# A minibinder against a CheW-like domain-containing protein

Target, a CheW-like domain-containing protein from Erysipelotrichales: MSEMSAGKRYALELYNDDMTVLLPLSYIGSILPYRDMVFSDAHTVVYQERRLPCFYLEQVMSQTRKQNVFYAVLLQNEDIEAFLFVQKVCGIQELQEQCGKLPAYLQARLTYIQECHLLDQERLAYLLNIRVLLEQHGYDNEKGATYETGKRTY

Starting binder: MKSNKEIAEEEGKEFLKKFGGGSKKAKKAVLKFVKQILKLLDPENDPEAYELAKEFEKYVLEELAKDN

Backbone model:
């Protein structure tokens, strides 16, 4: 059973500020327009009567930013429940076995990049360890999974 | 002990082998990639990693120049 599925990996391709990133498809719950998001504060969205943390991909990855956010990707699986805001959602990619780690000195600094993939034989994309990236920016699994209607300090 | 240039050349050669066998097209893709990595690094917080990435960029540029 798991042998058949272990031979193929799929990822959602995202685009932000000239960078192509890949998220394992197993993290993806929904894709919504950014403009439909209802914020309870700068870092929290109200979604289906729950409060979920939210993050801008540009802010968590880049030293410089552009302000062109159009999509909200709901990350939703056993380990994470959060919104990720991105410039563009490009589609689903089947990941090839030919992939590589960053050079060791870069890999040690960019721990949220799991591996690199060459797409269409012409552009490199980063498969993200998105949990690691968001934890570096304040994601707390206990808070992201809460269903309580508690007060938040504003 | 290896210099930043030697480290960048060794790691860059191995990286290029993984992607397109070092073809001109692959080298161009890797160059664009290195420029993106330089945007992800903070030269004030980690000048060593930034300098190694700059040496990696130089290596890829030199390899591209050989294709002429």

All structures and effects on binding here are computed predictions, untested by experiment.

## The helical face

Problem: What does p.Phe33Leu, in the binder's helix 2, do to the starting design?

Solution: It is predicted to strengthen binding. Leucine touches the same target residues as the ring did: Leu102, Cys116, Leu124 and Tyr126. Binder Ile37 also reaches target Leu102, so a smaller hydrophobic group may let the helix settle better. This becomes the working design.

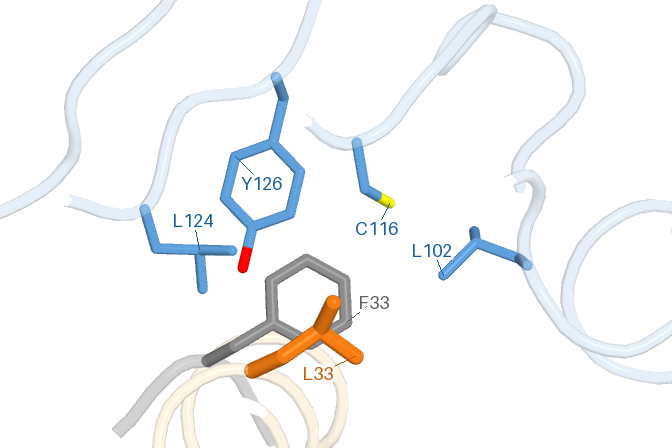
p.Phe33Leu among target Leu102, Cys116, Leu124 and Tyr126, with the old side chain gray, the new one orange and the target blue. The close-ups each come from a single predicted structure, whose polar contacts are dashed; the discussion ignores those that don't recur across predictions.

Problem: How does p.Asp46Glu fare in helix 3?

Solution: Predicted binding is weaker. Aspartate forms a salt bridge with target Arg109, whereas glutamate only rests against it. The extra methylene probably misplaces the charge, and Asp46 stays.

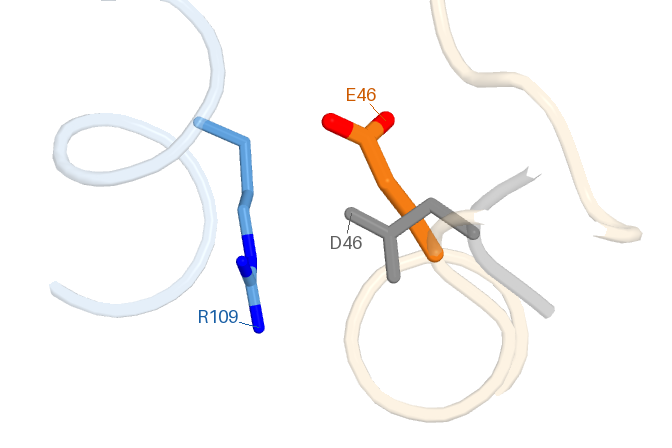
p.Asp46Glu beside target Arg109.

Problem: What follows from p.Glu11Val in helix 1?

Solution: This replacement is expected to reduce affinity sharply and is dropped. Glutamate lies against target Tyr105 and hydrogen-bonds to the backbone of target Ala104. The short, branched valine touches target Pro103 instead, and binder Ile7 also leaves Tyr105. Losing cover over that ring may be the cost.

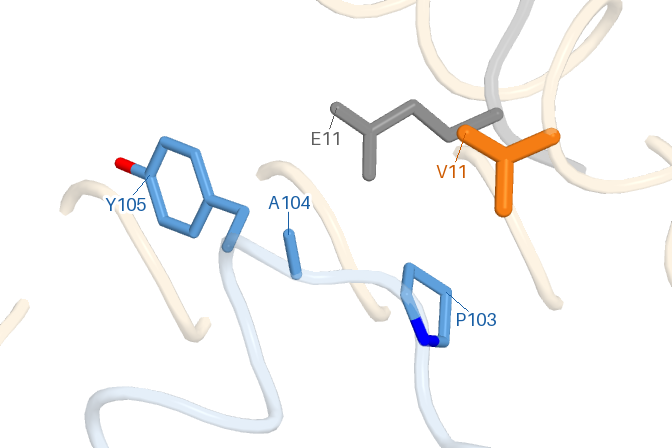
p.Glu11Val near target Pro103, Ala104 and Tyr105.

Problem: And p.Glu11Gln + p.Leu40Phe, in helices 1 and 2?

Solution: Predicted binding is about the same. Glutamine keeps glutamate's contacts and adds a hydrogen bond to the backbone of target Tyr105. Phe40 extends beyond leucine's partner, target Met19, to Met61, Ser62, Ile113 and Tyr126. More contacts bring no net gain, though the replacements could offset each other. Neither is kept.

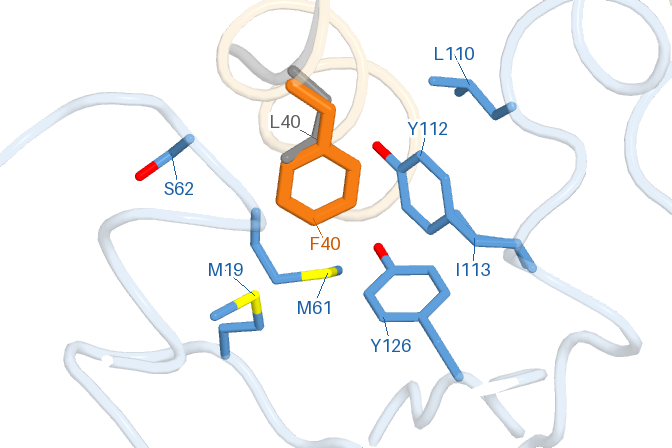
p.Leu40Phe with target Met19, Met61, Ser62, Ile113 and Tyr126.

Problem: What about p.Pro47Lys in helix 3?

Solution: Affinity is expected to rise, and Lys47 joins the working design. Neither residue makes lasting contact with the target. Elsewhere, binder Leu41 meets target Arg109 as binder Ala49 leaves it, and binder Glu11 loses its hydrogen bond to target Ala104. These shifts do not clearly explain the gain.

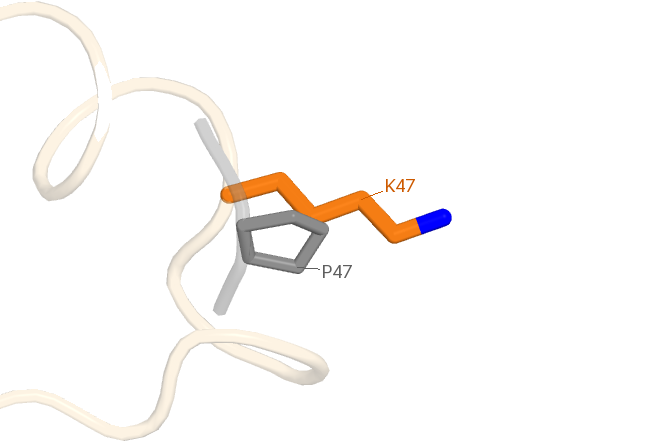
p.Pro47Lys, with no target residue close enough to draw.

## The first loop and the nonpolar patches

Problem: What happens with p.Phe19Trp + p.Phe56Ile, in the loop after helix 1 and in helix 3?

Solution: Predicted binding is much weaker. Phe19 sits against target Cys116, His117, Leu118 and Leu124, and the bulkier tryptophan trades His117 for Gly100. Phe56 covers target Pro103, while isoleucine only grazes target Leu106. Helix 1 also loses contact with target Tyr105. Either replacement could be responsible, and both are discarded.

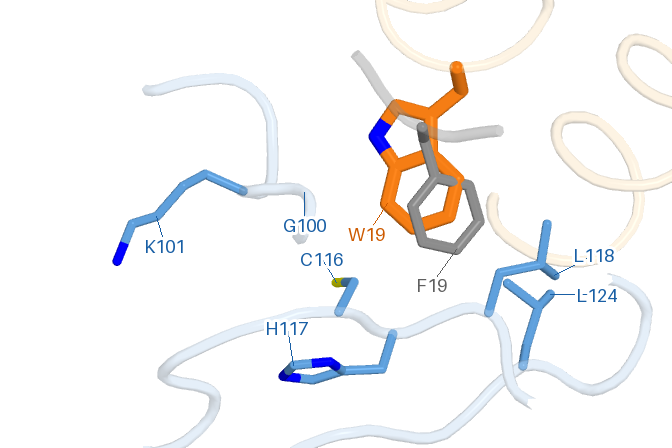
p.Phe19Trp with target Gly100, Cys116, His117, Leu118 and Leu124.

Problem: How does helix 2 respond to p.Gln36Lys + p.Leu40Phe?

Solution: The pair is predicted to weaken binding greatly and is set aside. Gln36 hydrogen-bonds to target Tyr126 and the backbone of target Asp18; lysine exchanges these bonds for a salt bridge with target Asp17. Position 40 moves from target Met19 and Met61 to Ser62, and the binder shifts on the target. Phe40 was tolerated earlier, which casts suspicion on lysine without isolating it.

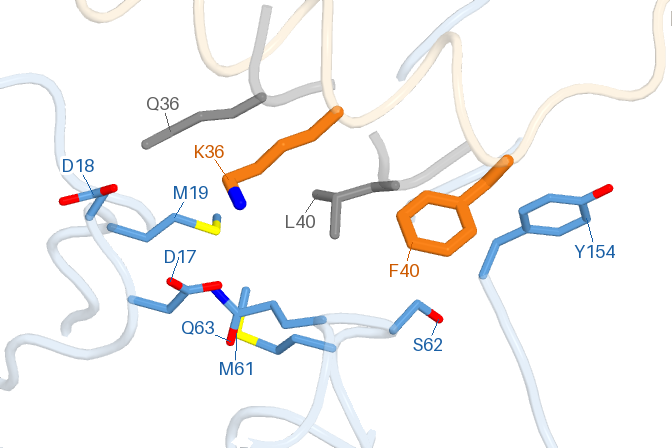
p.Gln36Lys + p.Leu40Phe near target Asp17, Asp18, Met19, Met61 and Ser62.

Problem: What does adding a hydroxyl, through p.Phe19Tyr, do in the loop?

Solution: Expected affinity falls steeply, so Phe19 remains. Tyrosine hydrogen-bonds to the backbone of target Gly100 and Cys116 but loses target His117 and Leu118. Binder Phe15 also parts from Gly100 and Cys116. The new bonds may pull the ring from its best hydrophobic seat.

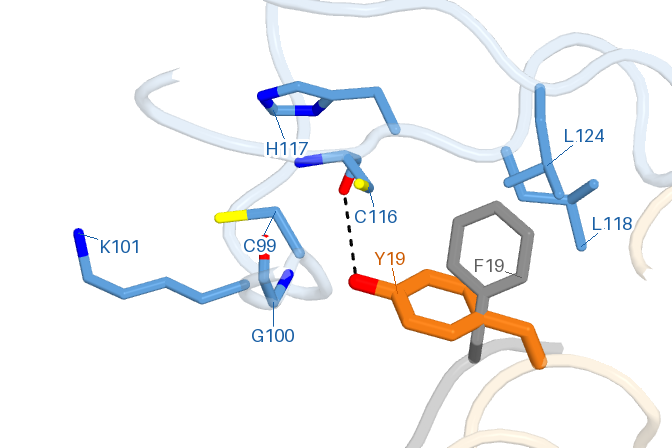
p.Phe19Tyr with target Gly100, Cys116, His117 and Leu118.

Problem: Where does p.Phe56His, in helix 3, lead?

Solution: It leads to far weaker predicted binding and is not adopted. Histidine hydrogen-bonds to target Tyr105 but gives up phenylalanine's contact with target Pro103. As isoleucine also lost that contact, a large nonpolar ring seems to suit the proline best.

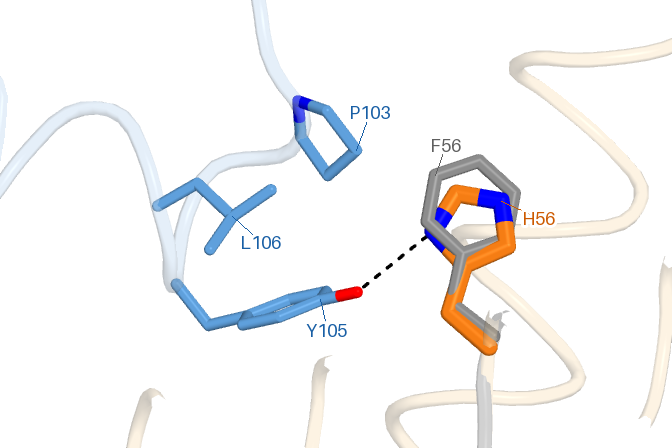
p.Phe56His near target Pro103, Tyr105 and Leu106.

Problem: What is the effect of p.Lys32Arg + p.Leu40Gln, both in helix 2?

Solution: Together they are expected to reduce affinity greatly, and neither carries forward. Arginine preserves lysine's salt bridge with target Asp18. Glutamine swaps leucine's nonpolar contacts with target Met19 and Met61 for hydrogen bonds to target Tyr112 and the Met61 backbone. Lost hydrophobic contact is a plausible cause, although this step cannot separate the replacements.

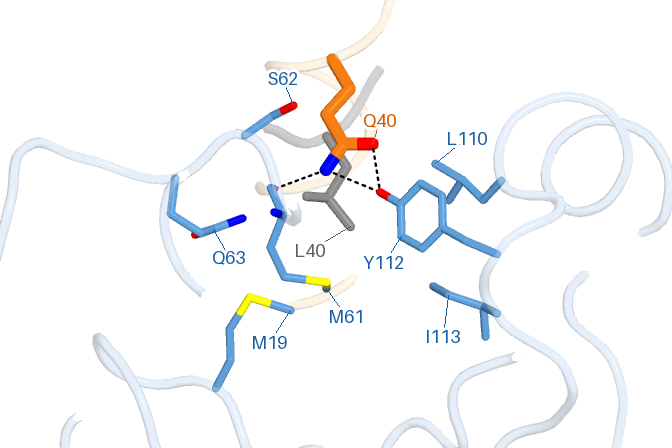
p.Leu40Gln with target Met19, Met61 and Tyr112.

Problem: How does the loop take p.Phe19Lys?

Solution: This is predicted to weaken binding severely, leaving the working design unchanged. Lysine touches target Cys116 and hydrogen-bonds to its backbone, but abandons target His117, Leu118 and Leu124. A flexible, charged chain probably covers these leucines poorly.

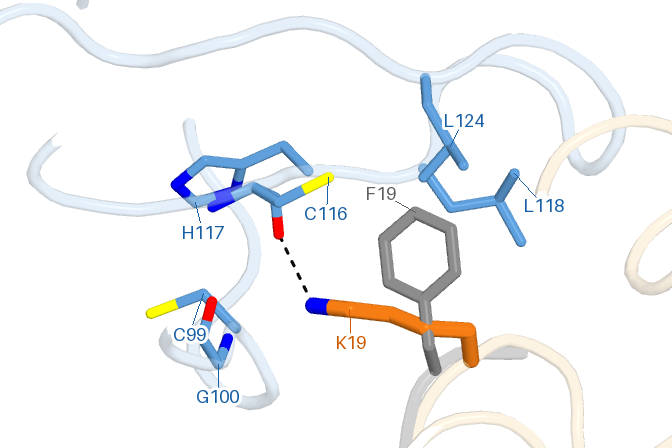
p.Phe19Lys with target Cys116, His117, Leu118 and Leu124.

## The second loop and the surrounding interface

Problem: What comes of p.Asn45Asp, in the loop before helix 3?

Solution: Predicted affinity is essentially unchanged, and Asn45 stays. Asparagine only brushes target Arg109, while Asp45 hydrogen-bonds to it through the binder's backbone. The added charge forms no salt bridge, perhaps explaining the lack of benefit.

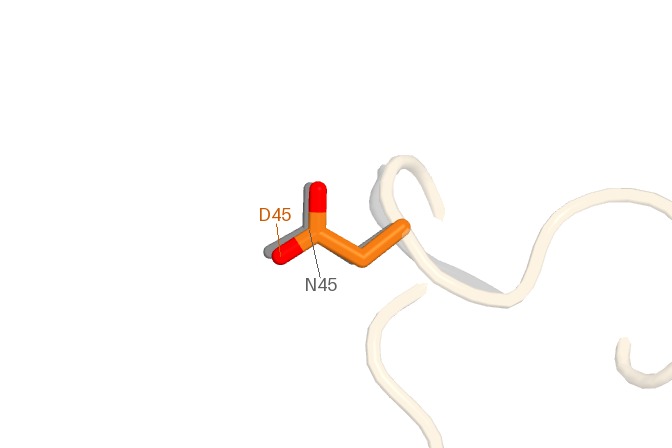
p.Asn45Asp, with no target residue near enough to show.

Problem: And p.Ile37Thr + p.Tyr59Phe, in helices 2 and 3?

Solution: The pair is expected to enhance affinity and enters the working design. Isoleucine touches target Leu102, Leu106 and Leu110. Threonine keeps only Leu106 of these, but hydrogen-bonds to target Tyr126 through both side chain and backbone. Position 59 has no persistent target contact before or after. The new bonds offer a reasonable explanation, but neither replacement is tested alone.

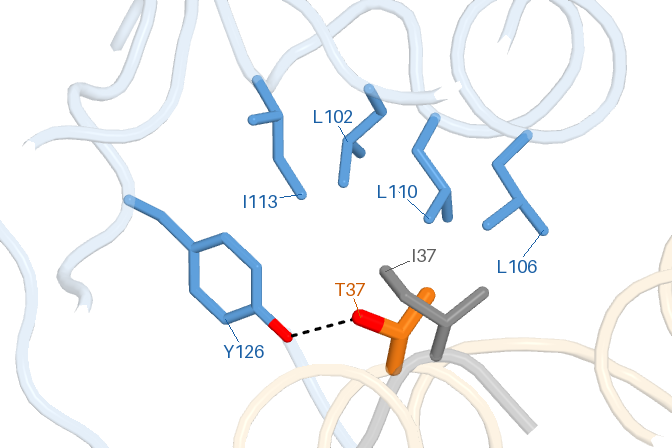
p.Ile37Thr with target Leu102, Leu106, Leu110 and Tyr126.

Problem: What does p.Leu40Glu do in helix 2?

Solution: Predicted binding becomes much weaker, so Leu40 is retained. Leucine now lies against target Met61 and Tyr126; glutamate leaves both and touches target Arg109 without a salt bridge. Taken with the glutamine and phenylalanine steps, this suggests that the site prefers a nonpolar side chain.

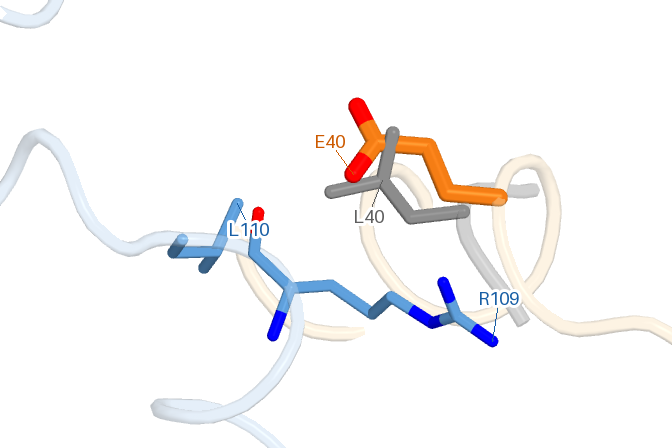
p.Leu40Glu near target Arg109 and Leu110, with the old binder overlaid on the new pose.

Problem: How does p.Ala49Ser fare in helix 3?

Solution: Expected affinity holds about level, and alanine stays. It lies just within reach of target Tyr105, Leu106 and Arg109, whereas serine hydrogen-bonds to the Tyr105 backbone. That bond may merely repay the cost of taking the hydroxyl out of water.

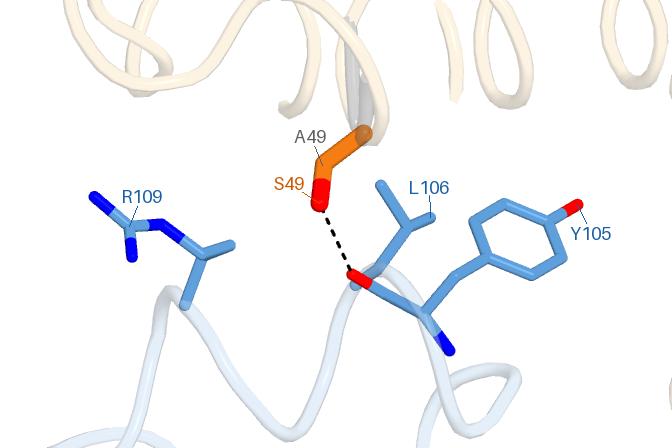
p.Ala49Ser near target Tyr105, Leu106 and Arg109.

Problem: What results from p.Phe19Arg in the first loop?

Solution: It is predicted to weaken binding greatly and is discarded. Arginine still touches target Leu118 and Leu124 and hydrogen-bonds to the backbone of target Gly100 and Cys116, but loses target Gln98 and Cys99. As with tyrosine and lysine, polar bonds seem a poor exchange for phenylalanine's fit.

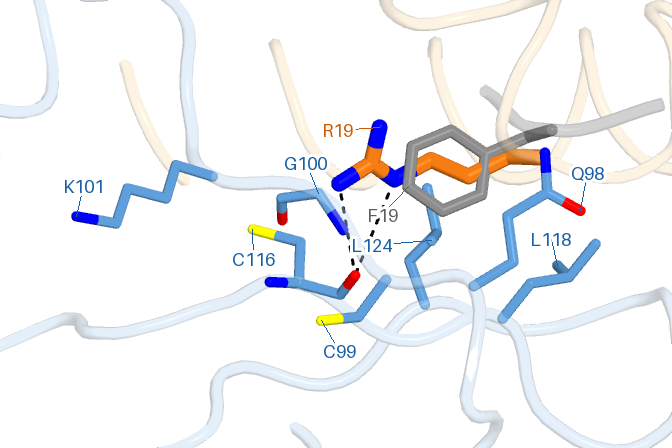
p.Phe19Arg with target Gln98, Cys99, Gly100, Cys116, Leu118 and Leu124.

Problem: What about p.Lys18Glu + p.Thr37Leu, in helices 1 and 2?

Solution: Predicted binding is weaker, and neither is kept. Lys18 skims the target loop from Gln98 to Lys101, while Glu18 bonds to Gln98 through its own backbone. Leu37 trades target Leu106 for Leu110 and touches target Tyr126 without threonine's hydrogen bonds. This fits a useful role for those bonds, though the charge reversal could also matter.

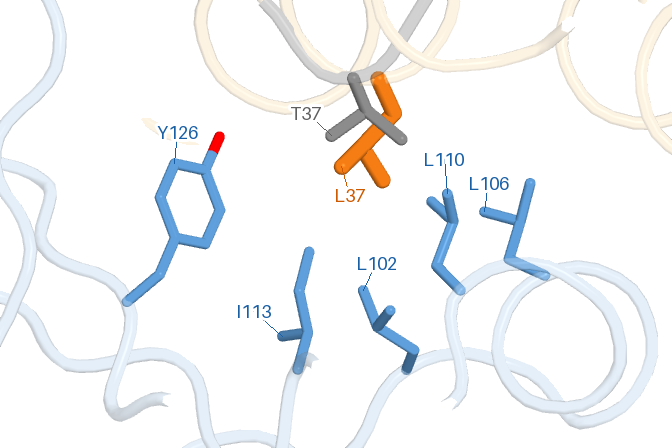
p.Thr37Leu with target Leu106, Leu110 and Tyr126.

## What the target asks of a binder

The best design carries p.Phe33Leu + p.Ile37Thr + p.Pro47Lys + p.Tyr59Phe. Its interface is confidently modeled, and its predicted binding is much stronger than the starting design's.

Final binder: MKSNKEIAEEEGKEFLKKFGGGSKKAKKAVLKLVKQTLKLLDPENDKEAYELAKEFEKFVLEELAKDN

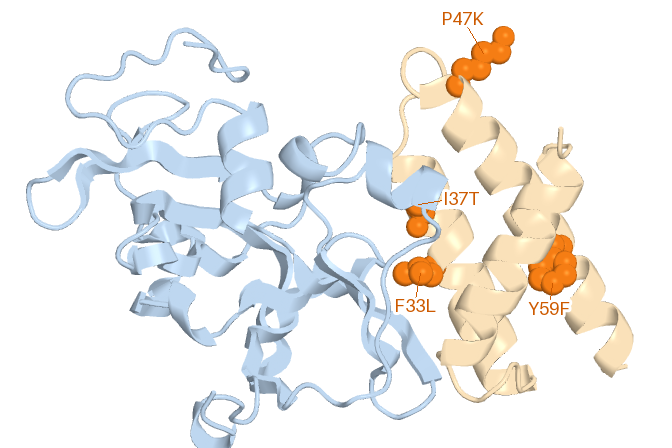
The final complex, with the target pale blue, the binder pale orange and side chains that differ from the start as orange spheres.

The predictions favor a mostly hydrophobic interface. It uses binder Phe19 against target Cys116, Leu118 and Leu124, binder Phe15 and Phe56 around target Pro103, a compact Leu33 beside target Leu124 and Tyr126, and a nonpolar residue at 40 near target Met61. Binder Ile7, Glu11 and Leu52 cover target Tyr105, with a long side chain apparently preferred at 11.

The favored polar contacts are specific: a short aspartate at binder position 46 for target Arg109 and, on evidence from paired replacements only, Gln36 and Thr37 beside target Tyr126. Lysine outperforms proline at binder position 47 for unclear reasons. Above all, the predictions advise against polar or charged replacements at binder positions 19, 40 and 56, even when they add hydrogen bonds.